User: The target is a bacterial DUF4385 domain-containing protein: MDKPSYLNFDKSKYAWKPDVDYRANPELYRVGKGEQGVLICEPYKGELVPLWRFKTPEIARESSQAIYKKFLAYLRQKDFVGADMARKFLQMGFTRARRYTNYKGGRKYDPKDKHQLEKGTGDPVKAESAQIFFDAWKKAEAKPAYARMKAEWKERYG

The starting minibinder is: MINLDKYDLDELEREVVKLALDVLERLLDEYRSGGMSRDEFIRQVIKKFTYILKGALDIEESEEQ

In silico complex, binder last:
Amino acid sequence: MDKPSYLNFDKSKYAWKPDVDYRANPELYRVGKGEQGVLICEPYKGELVPLWRFKTPEIARESSQAIYKKFLAYLRQKDFVGADMARKFLQMGFTRARRYTNYKGGRKYDPKDKHQLEKGTGDPVKAESAQIFFDAWKKAEAKPAYARMKAEWKERYG
Amino acid sequence: MINLDKYDLDELEREVVKLALDVLERLLDEYRSGGMSRDEFIRQVIKKFTYILKGALDIEESEEQ
Repeated sequence: MDKPSYLNFDKSKYAWKPDVDYRANPELYRVGKGEQGVLICEPYKGELVPLWRFKTPEIARESSQAIYKKFLAYLRQKDFVGADMARKFLQMGFTRARRYTNYKGGRKYDPKDKHQLEKGTGDPVKAESAQIFFDAWKKAEAKPAYARMKAEWKERYG
Repeated sequence: MINLDKYDLDELEREVVKLALDVLERLLDEYRSGGMSRDEFIRQVIKKFTYILKGALDIEESEEQ
């Protein structure tokens, strides 16, 4: 068994809570899976969302570089929560831009009639944006300091 | 437990719903135990849901840029 049952994520309950200052209360932060938690983990969301865009490859490159710079700054400050939030935004840049590549409007289903959109109807310009974020995301994950802090965080807090 | 699969939600929509349900359950538990008034319960629901929805809107607005 990869994880004890008490560590399994319950879809009706999330580790991240609104109205928490995660810089002041870092012990409440959890890595979770993928990009979970990005909606509400302040002040880091507020610092990172303004940098996060991928409409064109040029915009995505500027965005991913700015977020990667914040990631490194957070690491230098020993601010794991900030670093992990920055990593999540790089990953989300990939997953969201890739979704636009695969589906028109970035949605698997047409919001007006609920039918699944055909794969390959997306914007091919977004494919380059997705690759740009993918590269930055993988670069962040490969940083030895980040990998070490992430493993220690998961062991200490779950 | 609500079956979210029947609504064909994307990942962001699923996260919004899960956060909202978790918050509501926790607020209801406190309210039913006498830990807050009805007025305070309503105000907390509005506050917490606004926080969650603003987070989702911030992300959607950014991904359009």

Where do they meet?

Expert: The binder's two helices cover a site running from target Tyr14, Pro18, Leu39 and Ile40 to Trp52, Phe54 and Tyr100, with charged Asp19, Lys45 and Arg96 alongside. All structures and outcomes here come from computation, not experiment.

User: Quick question: do E25L, G55D, D58N and S62E improve binding? Binder Glu25 has no steady partner, Gly55 grazes target Leu39 and Lys45, Asp58 pairs with Lys45, and Ser62 meets Val49 and Trp52.

Expert: No, predicted binding is worse, and no reliable placement emerges. Lost charge at 58 or crowding at 55 or 62 could be responsible.

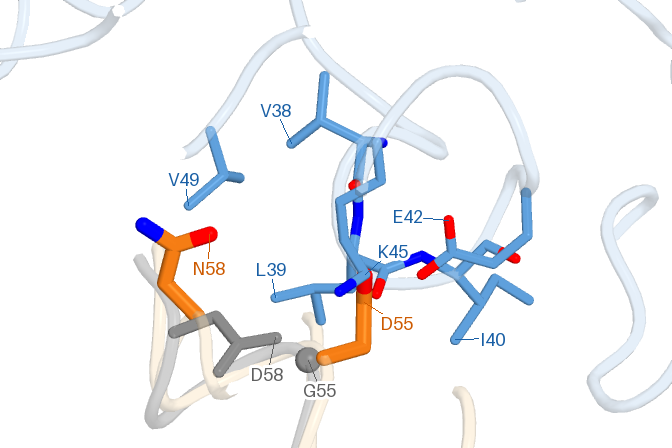
D58N and G55D on the starting pose near target Leu39 and Lys45, with old side chains gray, new ones orange and target residues blue. Only one of the repeated predictions is pictured each time, with dashes for its possible hydrogen bonds; the text counts only contacts that most of the models share.

User: Consider L12M, L19W, K48T and E63K. Binder Leu12 touches target Leu39; Leu19 touches Tyr14, Leu39 and Ile40; Lys48 meets Pro18 and Asp19; Glu63 meets Trp52, Phe54, Arg96 and Tyr100. Does binding rise, fall or hold?

Expert: It is predicted to fall, with the docking uncertain. Two salt-bridging residues go and a bulky ring arrives, so the cause is unresolved.

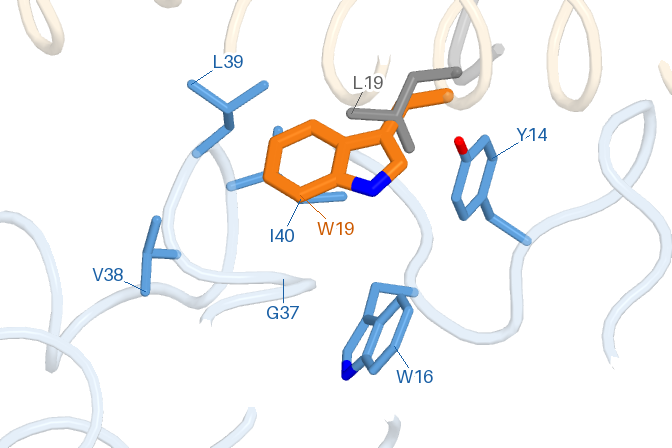
L19W on the starting pose, near target Tyr14, Leu39 and Ile40.

User: How do D8I, E15I, L19F and S62V look? Binder Asp8 touches target Tyr109, Glu15 hydrogen-bonds to Tyr14, and Leu19 and Ser62 sit as before.

Expert: Poor: modelled binding deteriorates, without a dependable pose. Removing hydrogen-bonding groups or enlarging 19 and 62 may hurt.

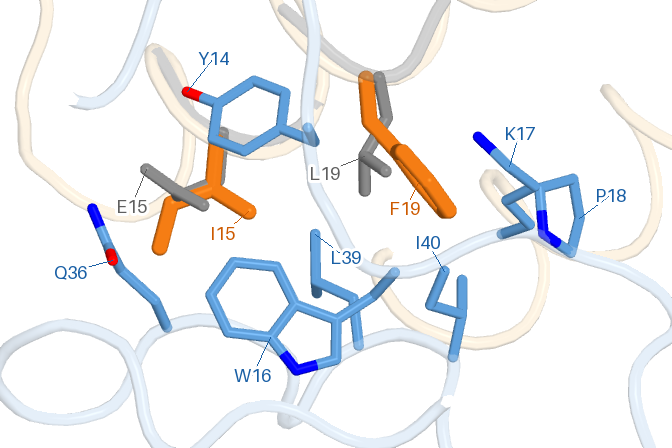
L19F and E15I on the starting pose, near target Tyr14, Gln36 and Leu39.

User: Do K18E and Y51I help? Binder Lys18, in the first helix, touches target Tyr14; Tyr51, in the second, covers Pro18, Asp19, Ile40 and Glu42.

Expert: Yes, predicted binding goes up, making this candidate the current lead. Binder Glu18 keeps target Tyr14, Ile51 keeps Pro18 and Asp19, and Glu15 gains a hydrogen bond to Gly37's backbone. A compact side chain at 51 may seat the helices better, though either swap could be responsible.

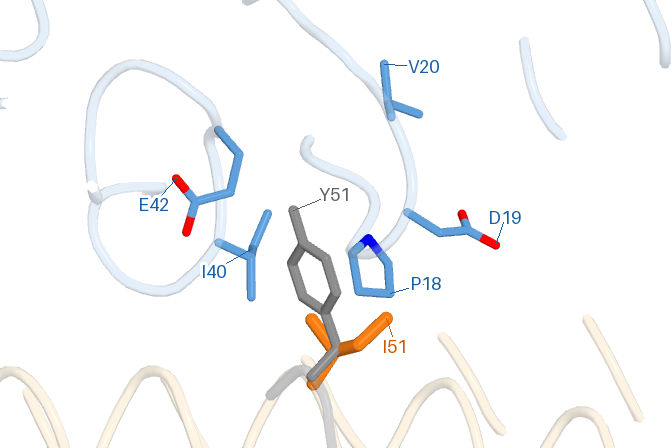
Y51I beside target Pro18, Asp19 and Ile40.

User: Consider V16I and L19V. Binder Val16 skims target Leu39, while Leu19 rests against Tyr14 and Ile40. What happens to binding?

Expert: It is predicted to hold, so the lead stays. Binder Ile16 remains peripheral, and Val19 keeps target Tyr14 but loses Ile40. A smaller aliphatic residue seems tolerable at 19.

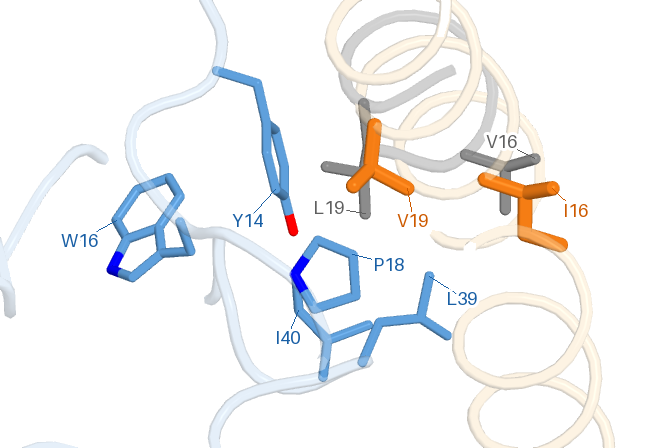
L19V and V16I near target Tyr14, Leu39 and Ile40.

User: How about D8Q, E15D, R26G and E63K? Binder Asp8 meets target Lys108 and Tyr109, Glu15 bonds to Tyr14 and Gly37, Arg26 sits near Lys17, and Glu63 pairs with Arg96.

Expert: Poor; computed binding weakens. Binder Gln8 and Gly26 have no steady partners, Asp15 keeps only target Leu39, and Lys63 bonds to Tyr100 but loses Trp52 and Arg96. The missing polar links probably add up.

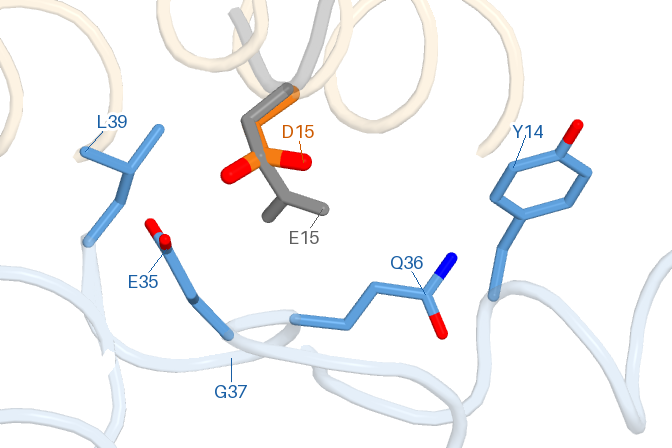
E15D near target Tyr14, Gln36, Gly37 and Leu39.

User: Do D22N and S62A strengthen binding? Binder Asp22 touches target Tyr14; Ser62 lies against Trp52 and hydrogen-bonds to the backbone there and at Val49.

Expert: Yes, in the prediction, and both carry forward. Binder Asn22 keeps target Tyr14, and Ala62 keeps Trp52 without those hydrogen bonds. Alanine favors helices and may suit the ring's nonpolar face, but its effect is not isolated.

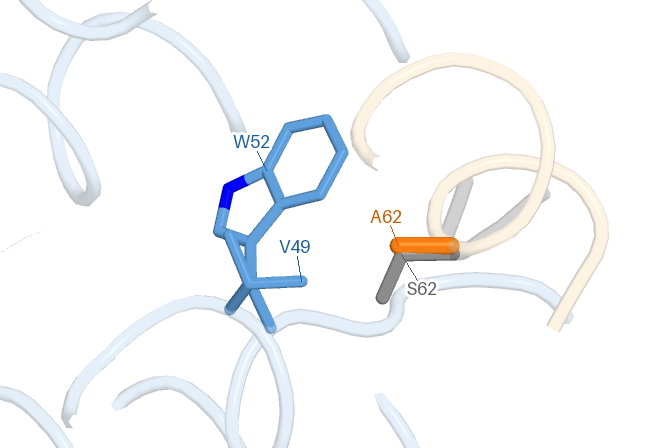
S62A beside target Val49 and Trp52.

User: Consider D8W and I52V. Binder loop residue Asp8 now only brushes target Tyr109, and Ile52 touches Pro18. Which way does binding go?

Expert: Down, by the prediction. Binder Trp8 finds no steady partner, Val52 still touches target Pro18, and Asp10 loses its salt bridge to Arg96. The new ring seemingly adds bulk without useful contact.

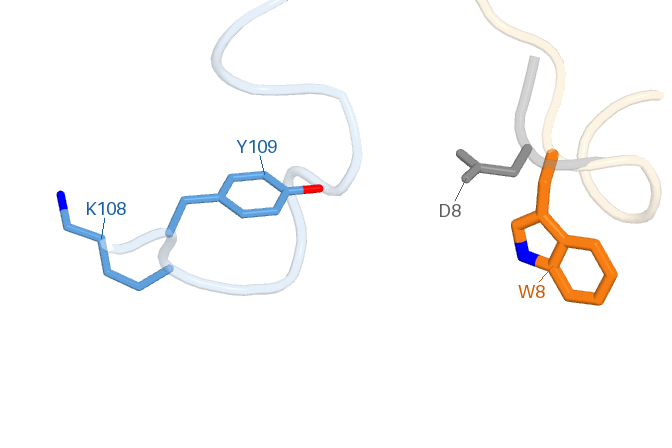
D8W near target Lys108 and Tyr109.

User: How do K48R and E63W look? Binder Lys48 and Glu63 form salt bridges with target Asp19 and Arg96, respectively.

Expert: Unfavorable: modelled binding declines. Binder Arg48 bonds to target Pro18's backbone, and Trp63 spreads across Phe54, Arg96, Ala97, Tyr100 and Lys126. Both bridges vanish, and broader contact apparently cannot compensate.

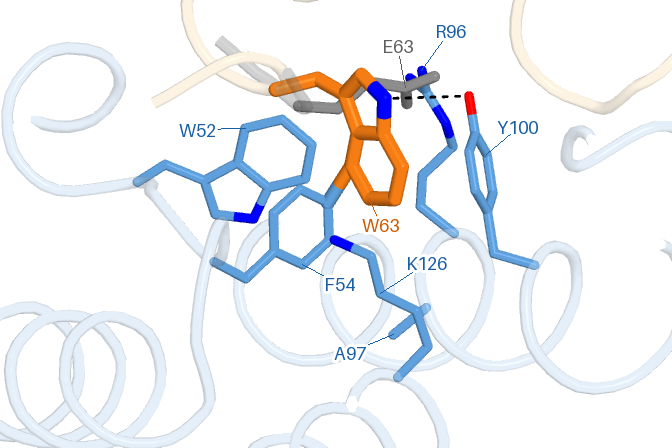
E63W among target Phe54, Arg96, Tyr100 and Lys126.

User: Do L12I and R26E help? Binder Leu12 touches target Leu39; Arg26 bonds to Tyr14's backbone but sits near the similarly charged Lys17.

Expert: No, predicted binding stays about the same, and neither is kept. Binder Ile12 shifts to target Arg96, while Glu26 trades the hydrogen bond for a salt bridge with Lys17. Gains and losses may cancel.

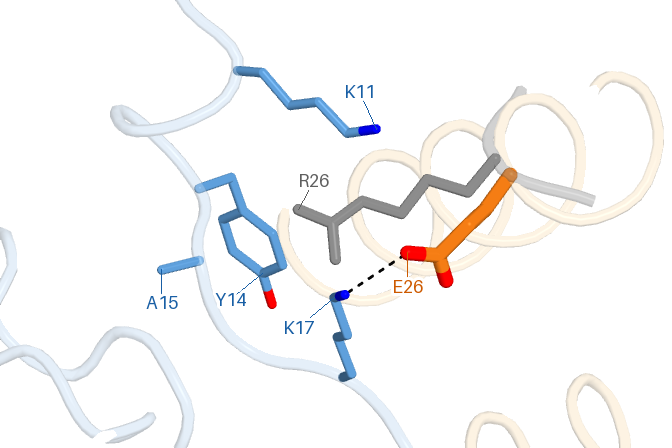
R26E near target Tyr14 and Lys17.

User: Consider M1Y and L19W. Binder Met1 has no lasting contact; Leu19 nestles among target Trp16, Leu39 and Ile40. What is the effect?

Expert: Predicted binding drops sharply, and no trustworthy pose remains. Every candidate with an aromatic residue at 19 shares that uncertainty, whereas valine is tolerated, suggesting limited room.

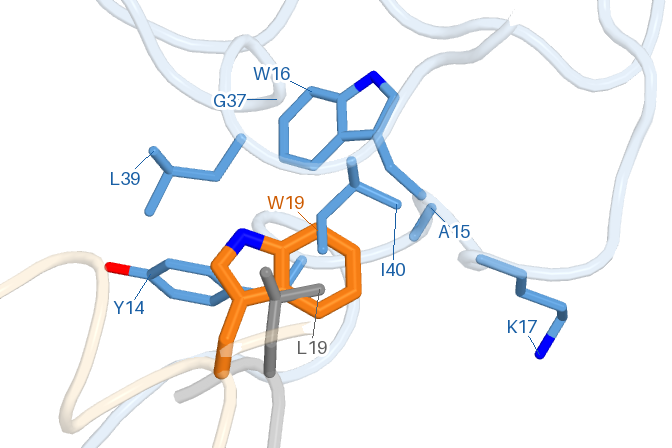
L19W near target Trp16, Leu39 and Ile40.

User: How do A62F and E64Y look? Binder Ala62 sits against target Trp52, and Glu64 grazes Lys55.

Expert: Very poor; computed binding falls steeply. Binder Phe62 meets target Val49 and Pro50 instead, and Tyr64 remains marginal. Binder Glu63 also loses Trp52, and Gln65 its backbone bond to Lys55, as though the helix end is pushed aside.

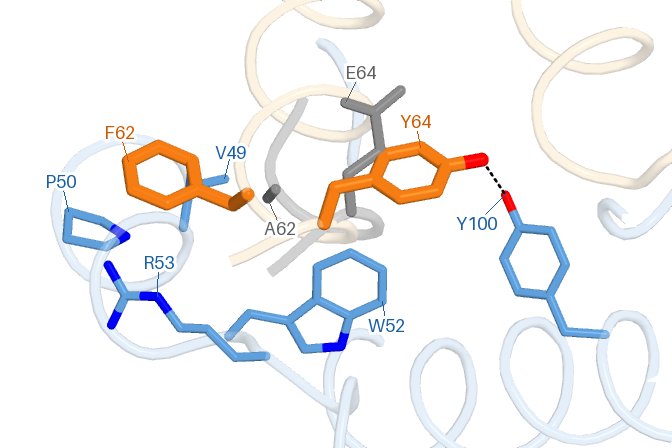
A62F and E64Y near target Val49, Pro50 and Trp52.

User: Does A62F with L12I improve binding? The lead's Ala62 and Leu12 touch target Trp52 and Leu39, respectively.

Expert: No, predicted binding is far worse. Binder Phe62 again leaves target Trp52 for Val49 and Pro50, and Ile12 moves to Arg96. Since L12I also appears in a neutral candidate, the oversized phenylalanine is the likely cause.

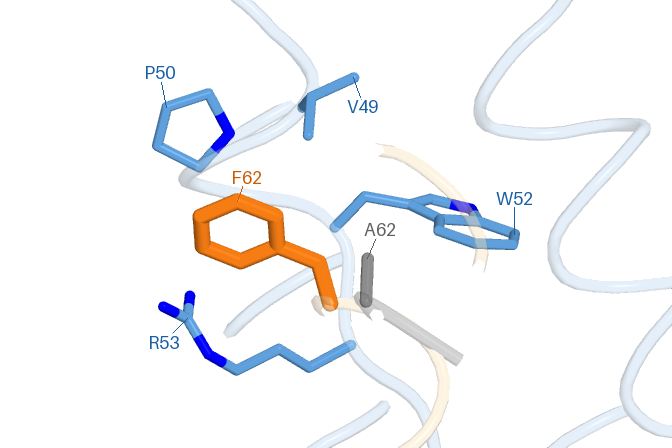
A62F beside target Val49, Pro50 and Trp52.

User: Consider N22D and E63D. Binder Asn22 touches target Tyr14; Glu63 touches Trp52 and Phe54 and bonds to Arg96 and Tyr100. Does binding change?

Expert: It is predicted to fall greatly. Binder Asp22 keeps target Tyr14, and Asp63 keeps both bonds but loses Trp52. Binder Asp10 also loses target Arg96, and Gln65 its bond to Lys55. Reach may matter at 63 as well as charge, though undoing D22N could contribute.

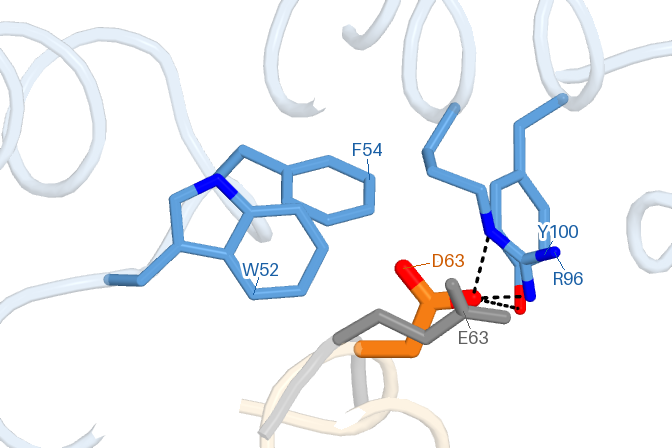
E63D among target Trp52, Phe54, Arg96 and Tyr100.

User: How about D10M, E18R, E25R and E63R? Binder Asp10 and Glu63 pair with target Arg96, Glu18 touches Tyr14, and Glu25 skims Lys11.

Expert: Poor, with weaker binding expected. Binder Arg18 keeps target Tyr14, Arg25 brushes Phe9, Met10 loses contact, and Arg63 keeps only Trp52 and Phe54. Depriving Arg96 of both acidic partners is a plausible cause.

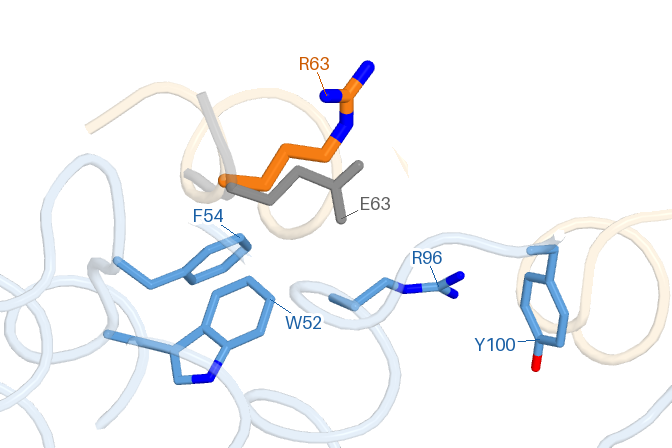
E63R near target Trp52, Phe54 and Arg96.

User: Do N3D, V16T, A56Y and E60K help? Binder Asn3 and Glu60 have no steady partners, while Val16 and Ala56 graze target Leu39.

Expert: Yes, predicted binding rises, and this becomes the current lead. Binder Asp3 hydrogen-bonds to target Asn8, Ile2 bonds backbone to backbone with Tyr6, and Glu13 pairs with Arg107. Binder Thr16 and Tyr56 remain marginal, and Lys60 sits near like-charged target Arg96. Anchoring the binder's N-terminus may explain the gain, but no single swap can be credited.

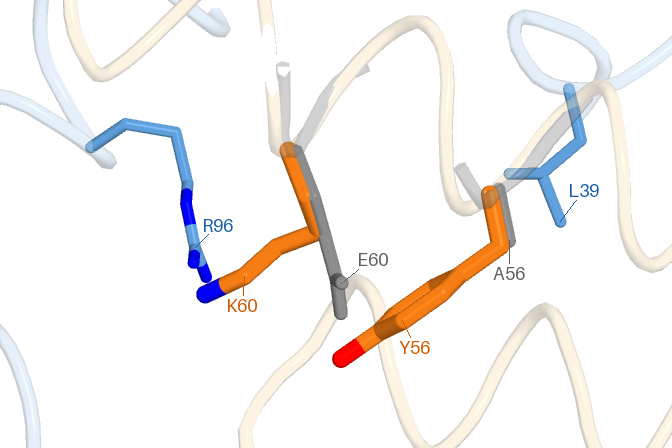
E60K and A56Y near target Leu39 and Arg96.

User: Consider L12Y and I51L. Binder Leu12 touches target Leu39 and Arg96; Ile51 touches Pro18, Asp19 and Ile40. How does binding respond?

Expert: The prediction is lower. Binder Tyr12 loses target Arg96, Leu51 loses Ile40, and Leu19 loses Leu39 and its bond to Tyr14. The altered shapes probably loosen the hydrophobic fit.

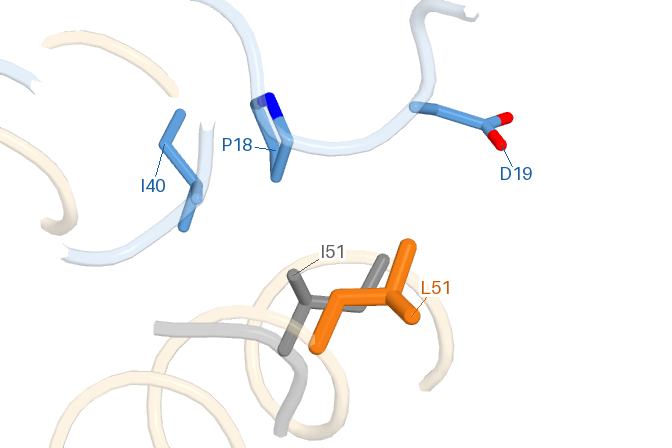
I51L beside target Pro18, Asp19 and Ile40.

User: How do K48V, I51K, I52L and E63L look? Binder Lys48, Ile51 and Ile52 surround target Pro18, and Glu63 bonds to Arg96 and Tyr100.

Expert: Very poor; modelled binding deteriorates sharply. Binder Val48 keeps target Pro18, Lys51 pairs with Asp19 but loses Ile40, and Leu52 leaves Pro18. Binder Leu63 keeps its neighbors but cannot form either polar bond. Weakening both patches together probably explains the drop.

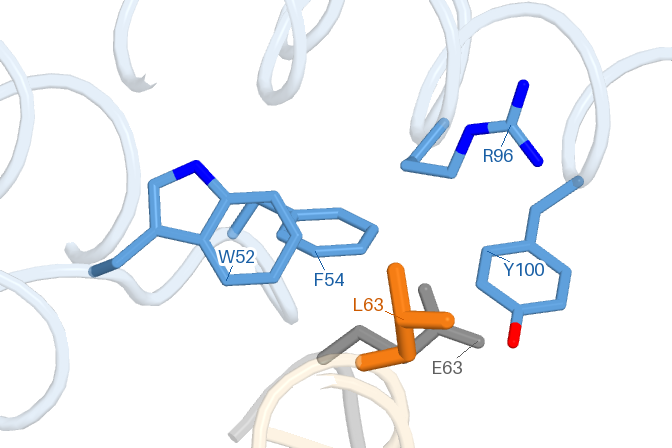
E63L among target Trp52, Phe54, Arg96 and Tyr100.

User: Which design comes out best overall?

Expert: The one carrying N3D, V16T, K18E, D22N, Y51I, A56Y, E60K and S62A. It is predicted to bind far better than the start, with a confidently modelled interface.

Its sequence is: MIDLDKYDLDELERETVELALNVLERLLDEYRSGGMSRDEFIRQVIKKFTIILKGYLDIKEAEEQ

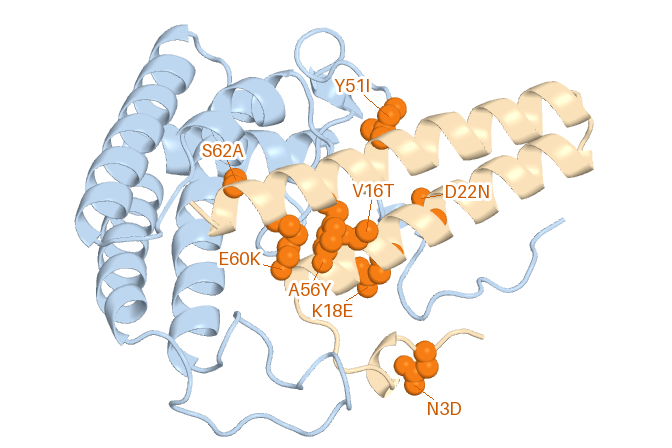
The final complex, with the target pale blue, the binder pale orange and side chains that differ from the start as orange spheres.

User: What does this target want from a binder?

Expert: The predictions favor compact aliphatic side chains in the center: binder Leu12 and Leu19 against target Leu39, Ile51 and Ile52 against Pro18, and Ile59 against Val38, Leu39, Trp52 and Met92. Beside target Trp52, binder position 62 does best small, as alanine.

Around that core, they favor well-placed polar groups. Binder Glu63 reaches target Arg96 and Tyr100, and every candidate replacing it fares worse, though always with other swaps. Binder Glu15 bonds to target Tyr14 and Gly37, while Asp10, Lys47 and Asp58 pair with Arg96, Asp19 and Lys45, respectively. N-terminal bonds to target Tyr6 and Asn8 may add support.

They disfavor aromatic bulk at binder positions 19 and 62, shortening the acids at 15 and 63, and leaving target Arg96 without acidic partners.